Engineer: The target is RNA polymerase Rpb6 from Coccolithovirus, possibly one domain of it: MYPVQTSSYLTRFELARLAGIVELQLQDNKTSVIDSSKTLHDQAVDIVLNKETDIVIRRILPGDSYEDVSLKTLETSHLKI

The starting minibinder is: NNPKGGKMNRADMERNEKILDKIAKRLGSSSKKFQVALAAEYLRIFEAGETDIEKKALAFAERWLKENQ

Co-folded model of the target and the binder:
Amino acid sequence: MYPVQTSSYLTRFELARLAGIVELQLQDNKTSVIDSSKTLHDQAVDIVLNKETDIVIRRILPGDSYEDVSLKTLETSHLKI
Amino acid sequence: NNPKGGKMNRADMERNEKILDKIAKRLGSSSKKFQVALAAEYLRIFEAGETDIEKKALAFAERWLKENQ
Repeated sequence: MYPVQTSSYLTRFELARLAGIVELQLQDNKTSVIDSSKTLHDQAVDIVLNKETDIVIRRILPGDSYEDVSLKTLETSHLKI
Repeated sequence: NNPKGGKMNRADMERNEKILDKIAKRLGSSSKKFQVALAAEYLRIFEAGETDIEKKALAFAERWLKENQ
């Protein structure tokens, strides 16, 4: 196994996918209204960017291999605007 | 394009981030909400195997900005 070859930065596509997953979790768990001034989607985006959830991301590499990376190890500051 | 559909791999993400940057620059928006919305739509049409995804993404971006200022 060689060192991690993929970026240490979360991509906006990964953010979009994770936000969708988190949003569904919020819908299922109605008591998680963190900020009533935001939509559930916006709350989900912030949860991912602030690493308030513990998710492993599978990055598909050329040749159908993959690299699993924990969200908590990835940089997200570039996506916070 | 991804004519058979399927997951966007790491190399695709690098190329497609540049495409989304061009769309954002052309339309003059870089807000987080815009970027997330555009990325979600691009991901959906890319993985579905739709054709003309850059044109579709641009049209979506234009519509999104008009509706959300």

Analyst: All structures and effects on binding here are computed, so they are presumably reasonable guesses rather than measurements.

Engineer: The first candidate is Y42M, in the binder's second helix, where Tyr42 rests against the target's Phe13. Should it go into the affinity-maturation round?

Analyst: Yes; it is predicted to boost binding, so this becomes the template, the best design so far. Met42 keeps the Phe13 contact. Elsewhere, binder Gln35 reaches target Arg12, while some contacts from the first helix drop away. A flexible methionine may let the helix settle more comfortably beside the ring.

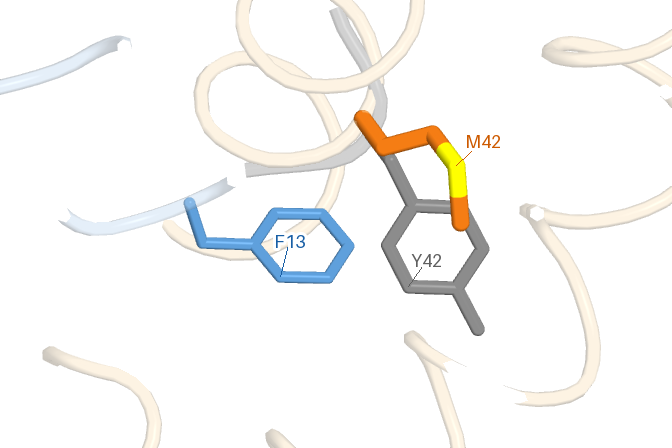
Y42M beside target Phe13, with the old side chain gray, the new one orange and target residues blue. The close-ups each come from a single predicted structure, whose polar contacts are dashed; the description keeps to bonds found in a majority of the models.

Engineer: Binder Lys32, in the second helix, touches target Leu79 and Ile81 and hydrogen-bonds to the backbone of His78. How's binding affected by K32L?

Analyst: Positively, in the prediction, and K32L joins the template. Leu32 only grazes target Leu15, Val45, Leu49 and Leu79, but binder Val36 gains contact with target Ala16, and binder Leu43 with target Phe13. This nonpolar patch probably suits leucine better than a charged side chain.

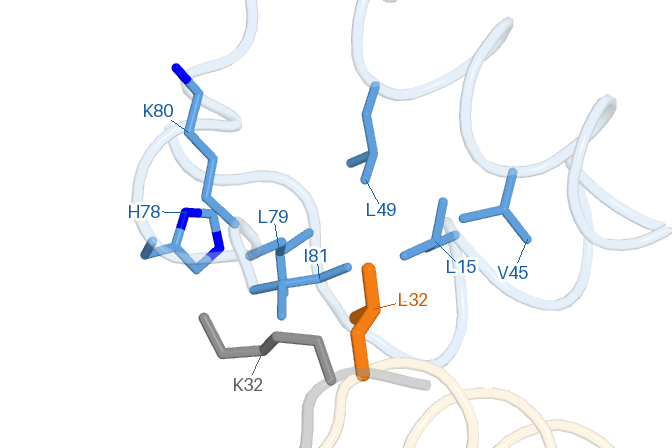
K32L among target Leu15, Val45, Leu49, His78, Leu79 and Ile81.

Engineer: In the same helix, Ala39 lies against target Arg12 and Phe13, and binder Leu43 against target Phe13 and Arg17. Is binding worse or better with A39L and L43G together?

Analyst: Far worse, by prediction, so the template stays. The binder has no reliable placement on the target. Leucine may crowd the interface, while glycine removes packing and could loosen the helix, but this pair doesn't separate those effects.

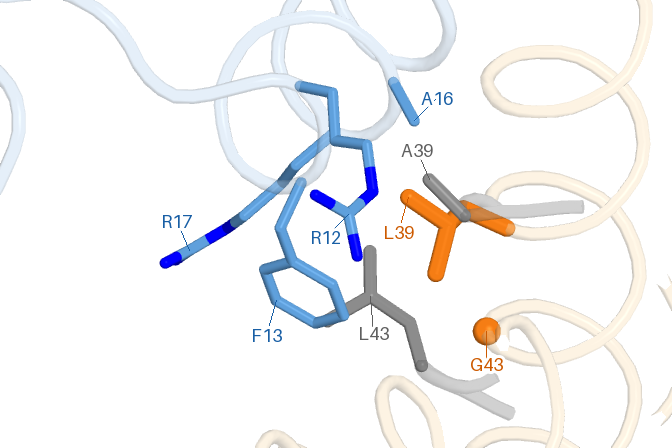
A39L and L43G with target Arg12, Phe13, Ala16 and Arg17.

Engineer: Asp21, in the binder's first helix, forms a salt bridge with target Arg12. Relative to the template, would D21Y be expected to raise or lower binding?

Analyst: Lower it sharply, most likely. Tyr21 finds no lasting contact, and the backbone of binder Glu17 loses its hydrogen bond to Arg12. The aspartate's charge may hold that arginine in position for its other partners.

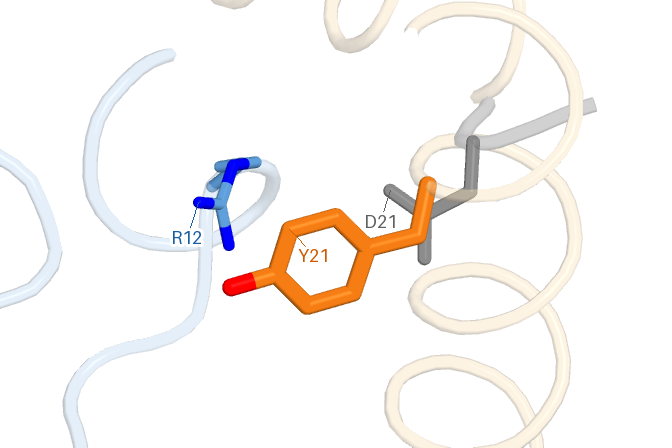
D21Y with target Arg12.

Engineer: A turn away, binder Glu17 touches target Phe13 and holds Arg12 through a salt bridge and hydrogen bonds involving each residue's backbone. Should E17P go into affinity maturation?

Analyst: No; it is predicted to undermine binding severely. Pro17 keeps only the Phe13 contact, the pose shifts, and binder Asn9 and Arg10 let go of target Ile60. Proline has neither a charge nor a backbone NH, so it probably both releases Arg12 and distorts the helix.

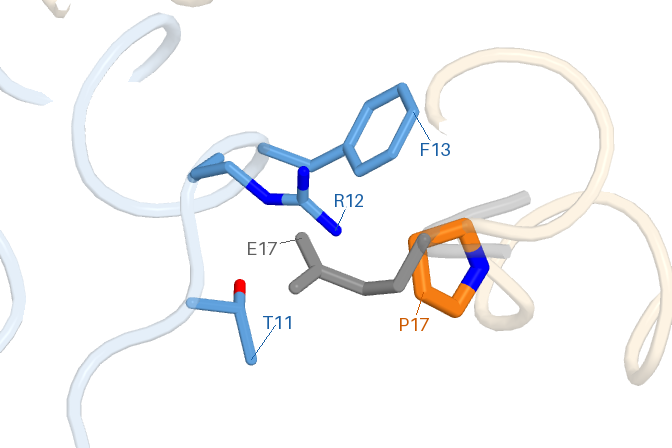
E17P with target Thr11, Arg12 and Phe13.

Engineer: Arg10 begins the binder's first helix, touching target Thr6 and hydrogen-bonding backbone to backbone with Ile60. How's binding affected by R10L?

Analyst: Positively, as modelled, and R10L is carried forward. Leu10 keeps those interactions and adds packing against Arg59 and Leu61 on the target's strand. A compact hydrophobic side chain seems to lie along this surface better than arginine, whose charge is also a poor match for Arg59.

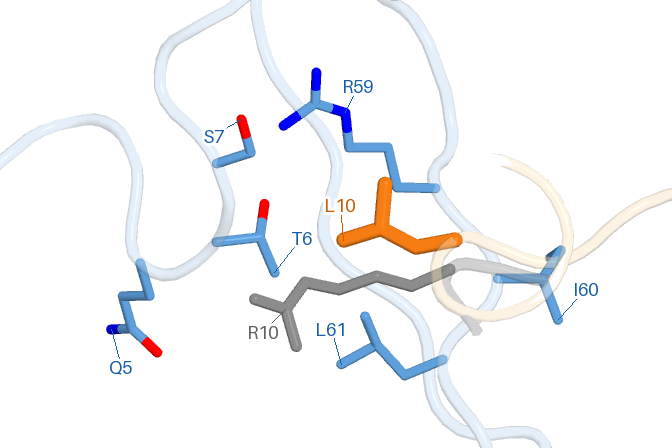
R10L with target Thr6, Arg59, Ile60 and Leu61.

Engineer: The next candidate changes that leucine along with Lys7, which sits in the binder's opening loop without a consistent target contact. Is binding worse or better with K7P and L10M?

Analyst: Better, the prediction says, and both enter the template. Pro7 rests on target Ile60, while Met10 retains all the leucine's partners. The added contact or a stiffer loop could help, as could methionine's fit, so neither substitution gets the credit alone.

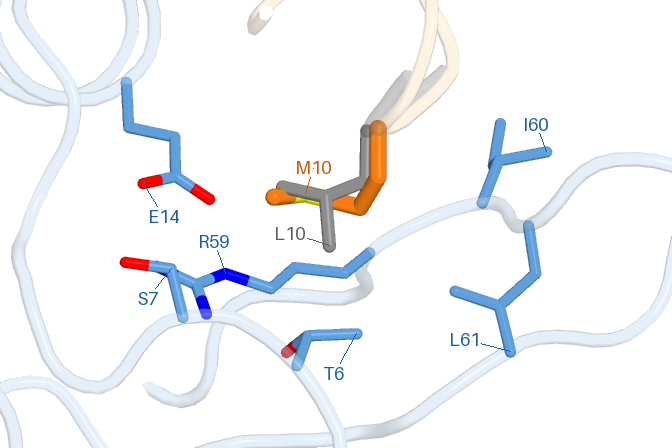
L10M with target Thr6, Arg59, Ile60 and Leu61.

Engineer: Binder Glu17 now lies against target Thr11, Arg12 and Phe13, with its salt bridge and hydrogen bonds intact. Would E17Y be expected to raise or lower binding?

Analyst: Lower it, most likely, so glutamate stays. Tyr17 touches the same residues and still hydrogen-bonds with Arg12, but the salt bridge and the bond from its own backbone are gone. Neutral hydrogen bonding apparently cannot replace the charge pairing.

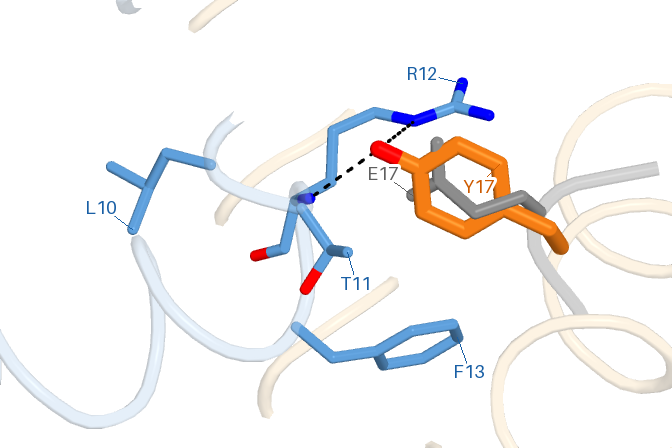
E17Y with target Leu10, Thr11, Arg12 and Phe13.

Engineer: Met8, in the binder's opening loop, leans on target Phe13. Should M8V go into affinity maturation?

Analyst: No; computed binding falls steeply. Val8 touches target Glu14 instead and makes backbone hydrogen bonds with Arg58 and Ile60. Meanwhile binder Asn9 leaves Ile60, and binder Glu17 loses packing against target Thr11 and Arg12. The short, branched valine seems to rearrange the loop, at a cost the new bonds don't repay.

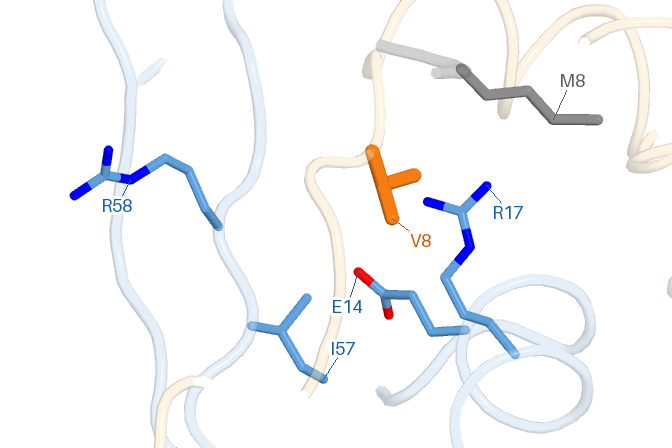
M8V with target Glu14, Arg17, Ile57 and Arg58, the old binder laid onto the new pose.

Engineer: Ala11, in the binder's first helix, just brushes target Pro62. How's binding affected by A11L?

Analyst: It isn't, really, in the prediction, and the template keeps alanine. Leu11 also only skims Pro62, suggesting that extra hydrophobic bulk has little to grip at this edge.

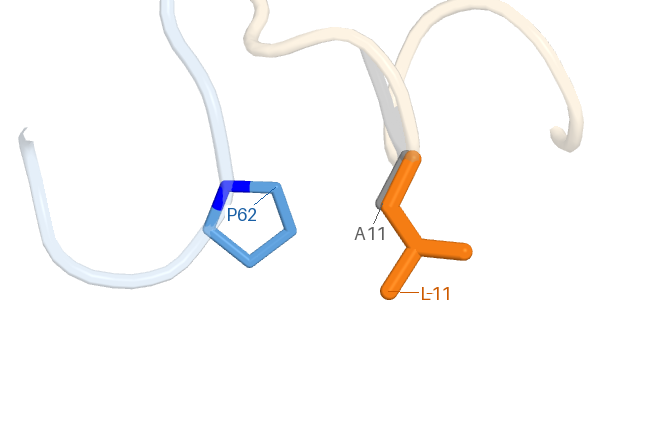
A11L with target Pro62.

Engineer: Binder Glu17 and Ala39 both contact target Arg12 and Phe13, from different helices. Is binding worse or better with E17W and A39W together?

Analyst: Much worse, as computed, with no dependable bound pose from which to read contacts. Losing the acid and forcing large rings into the interface could each hurt, though this candidate cannot apportion the damage.

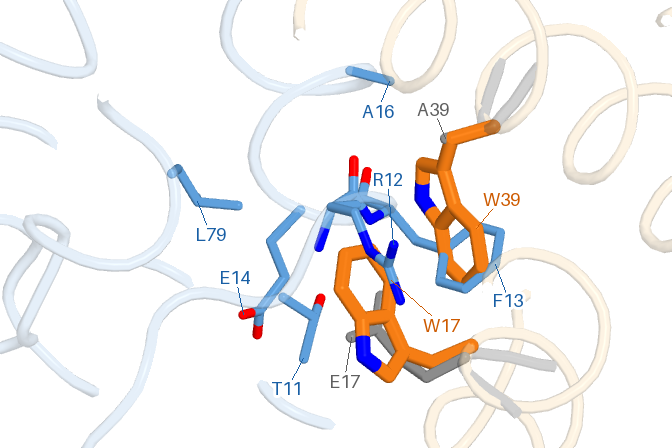
E17W and A39W laid onto the earlier design's pose, with target Thr11, Arg12, Phe13 and Ala16.

Engineer: Binder Met10 lies along target Thr6, Arg59 and Leu61, its backbone bonded to Ile60. Would M10R, which restores the starting residue, be expected to raise or lower binding?

Analyst: Lower it, most likely. Arg10 keeps only the backbone bond; binder Met13 also loses target Phe13, and binder Glu17 its packing against target Arg12. This supports a hydrophobic side chain here even with Pro7 in the binder, without settling methionine against leucine.

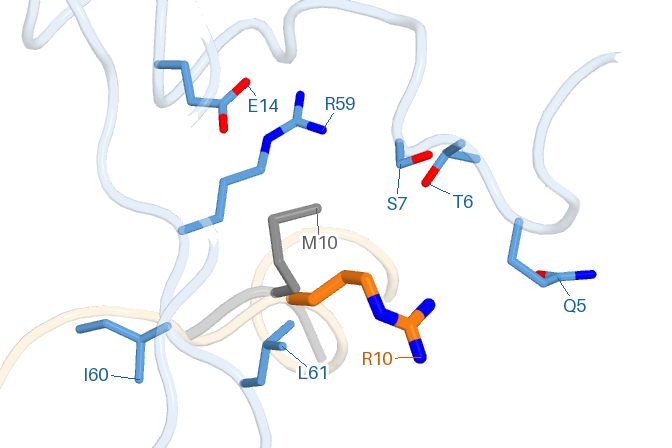
M10R with target Thr6, Arg59, Ile60 and Leu61.

Engineer: Back at binder Asp21, the salt-bridge partner of target Arg12, should D21W go into affinity maturation?

Analyst: No; it is expected to weaken binding. Trp21 makes no stable contact, and binder Glu17 again loses the hydrogen bond from its backbone to Arg12. Tyrosine gives the same pattern, which points to the missing carboxylate as a shared cause.

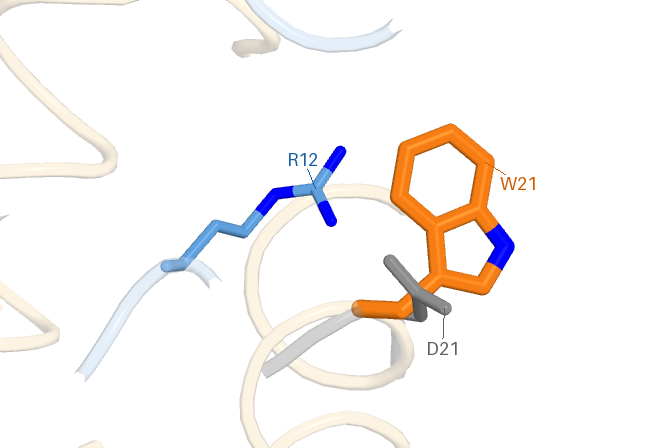
D21W with target Arg12.

Engineer: Gly28, in the loop between the binder's helices, has no regular partner on the target. How's binding affected by G28K?

Analyst: Hardly at all, as modelled, so glycine stays. Lys28 doesn't engage the target either, presumably because this loop is too far away for the charge to matter.

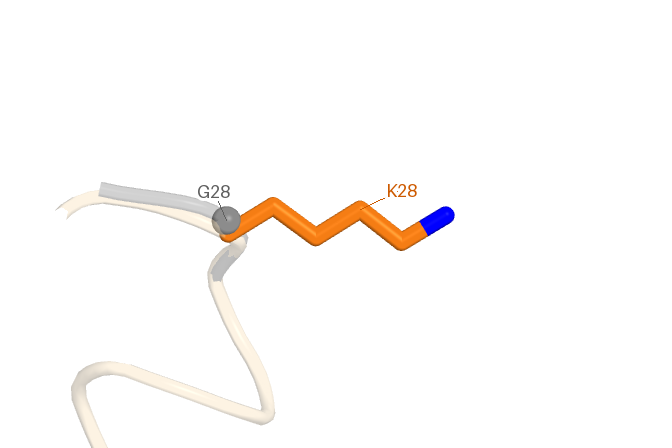
G28K, with no target residue near enough to be drawn.

Engineer: Lys33, in the binder's second helix, forms a salt bridge with target Asp42. Is binding worse or better with K33A?

Analyst: Neither; predicted binding is about the same, and the template is unchanged. Ala33 gives up the bridge, while binder Val36 picks up target Val45. The bridge may be worth little, as is common near solvent, or the new packing may offset its loss.

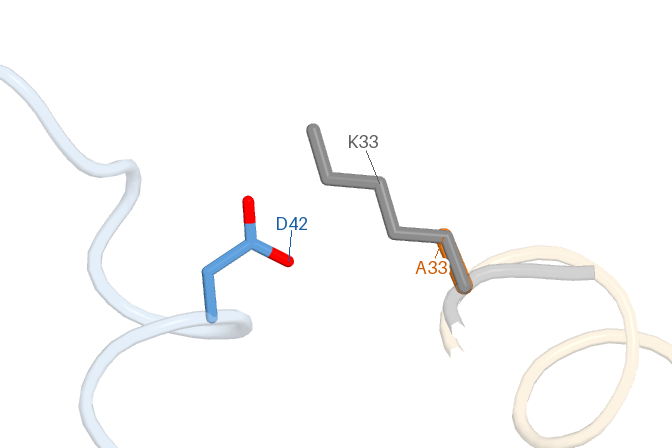
K33A with target Asp42.

Engineer: Binder Ala39 sits against target Arg12 and Phe13. Would A39W on its own be expected to raise or lower binding?

Analyst: Lower it greatly, most likely. No convincing pose emerges, even with binder Glu17 in place. Tryptophan here is therefore enough to disrupt the modelled complex, probably because the helix lies too close to the target to admit the ring.

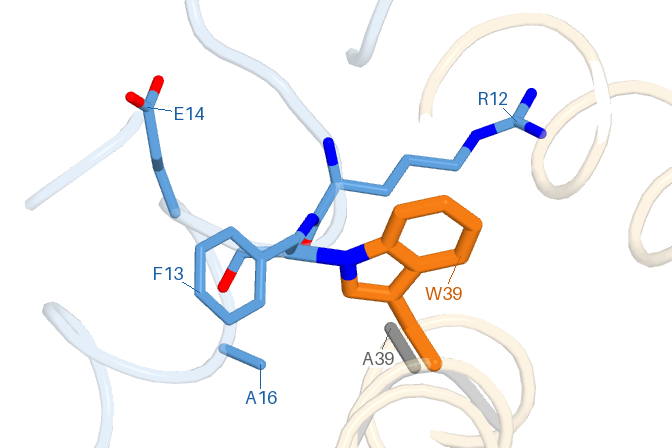
A39W with target Arg12, Phe13, Glu14 and Ala16.

Engineer: E17D shortens the binder acid that pairs with target Arg12 and touches Thr11 and Phe13. Should it go into affinity maturation?

Analyst: Optional; predicted binding seems unaffected, and the template keeps glutamate. Asp17 gives up some packing and the bond to Arg12's backbone, but retains the salt bridge, the bond from its own backbone and the Phe13 contact. Alongside proline and tyrosine, this suggests that charge matters more than length.

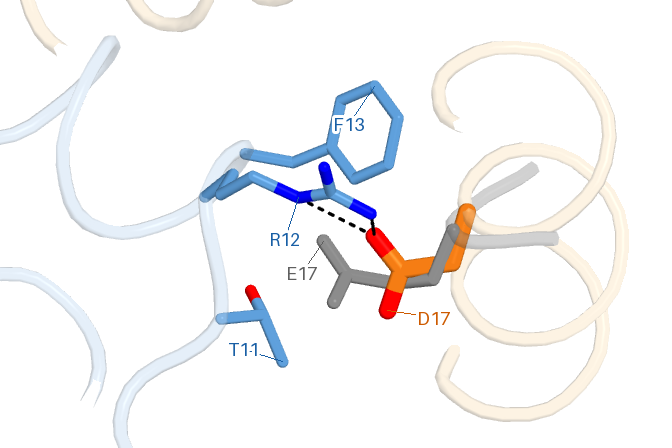
E17D with target Thr11, Arg12 and Phe13.

Engineer: Val36, in the binder's second helix, nestles against target Leu15 and Ala16. How's binding affected by V36I?

Analyst: It isn't, really, according to the prediction, so valine remains. Ile36 keeps both contacts and also reaches target Val45. There appears to be room for the extra carbon, but the added contact brings no clear benefit.

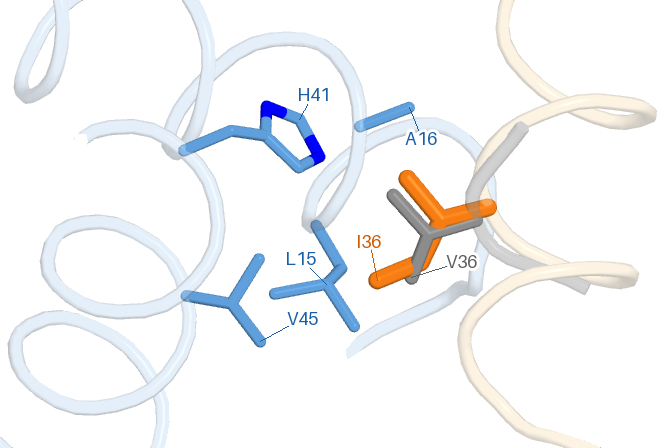
V36I with target Leu15, Ala16, His41 and Val45.

Engineer: A39I puts a branched side chain where binder Ala39 meets target Arg12 and Phe13. Is binding worse or better?

Analyst: Far worse, as predicted. Ile39 keeps those partners and adds target Ala16, but binder Leu20, Gln35 and Val36 lose their packing against target Phe13, Arg12 and Leu15, respectively. Isoleucine probably wedges the surfaces apart, consistent with the other candidates that enlarge this position.

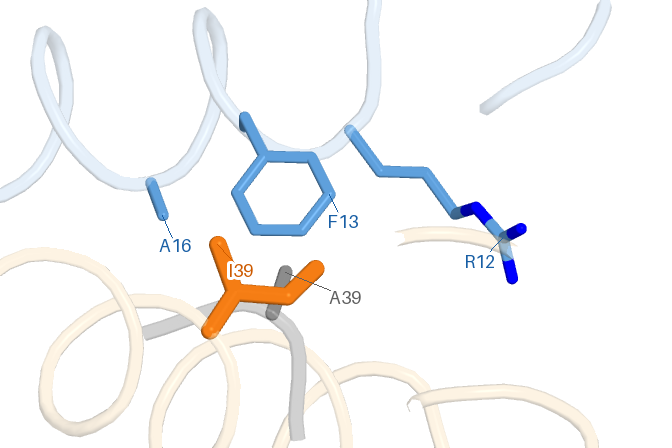
A39I with target Arg12, Phe13 and Ala16.

Engineer: Which candidate ranks best overall?

Analyst: The one carrying K7P, R10M, K32L and Y42M relative to the start. It is predicted to bind far better than the starting design, and its interface is modelled with confidence. Its sequence is: NNPKGGPMNMADMERNEKILDKIAKRLGSSSLKFQVALAAEMLRIFEAGETDIEKKALAFAERWLKENQ

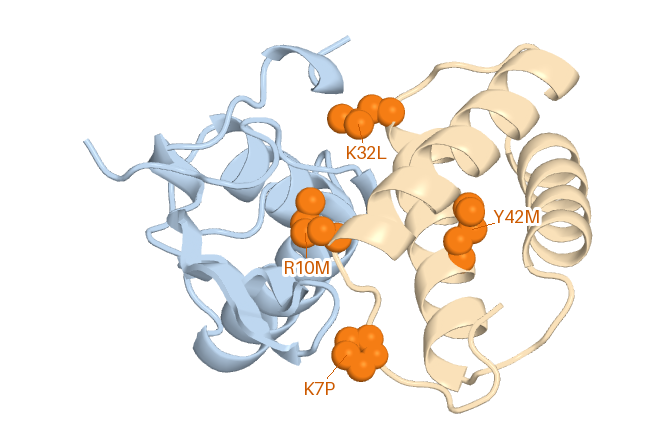
The whole final complex, with the target pale blue, the binder pale orange and side chains that differ from the start as orange spheres.

Engineer: What does this target want from a binder?

Analyst: The predictions favor a binder built around the target's Arg12 and Phe13. Arg12 calls for acids at binder positions 17 and 21, with either glutamate or aspartate serving at 17. Phe13 is surrounded by largely nonpolar side chains, including binder Met8, Met13, Leu20, Met42 and Leu43. Binder position 39 meets both target residues and is best kept as small as alanine.

Along the target's strand, they favor methionine or leucine at binder position 10, with a backbone hydrogen bond to target Ile60; proline at binder position 7 fits there too, though its own contribution is unresolved. Near target Leu15, they favor leucine over lysine at binder position 32 and accept valine or isoleucine at 36. The substitutions at binder positions 11, 28 and 33 make little difference.

In the binder, the predictions argue against bulk at 39, aromatic rings in place of either acid, proline at 17, valine at 8 and arginine at 10.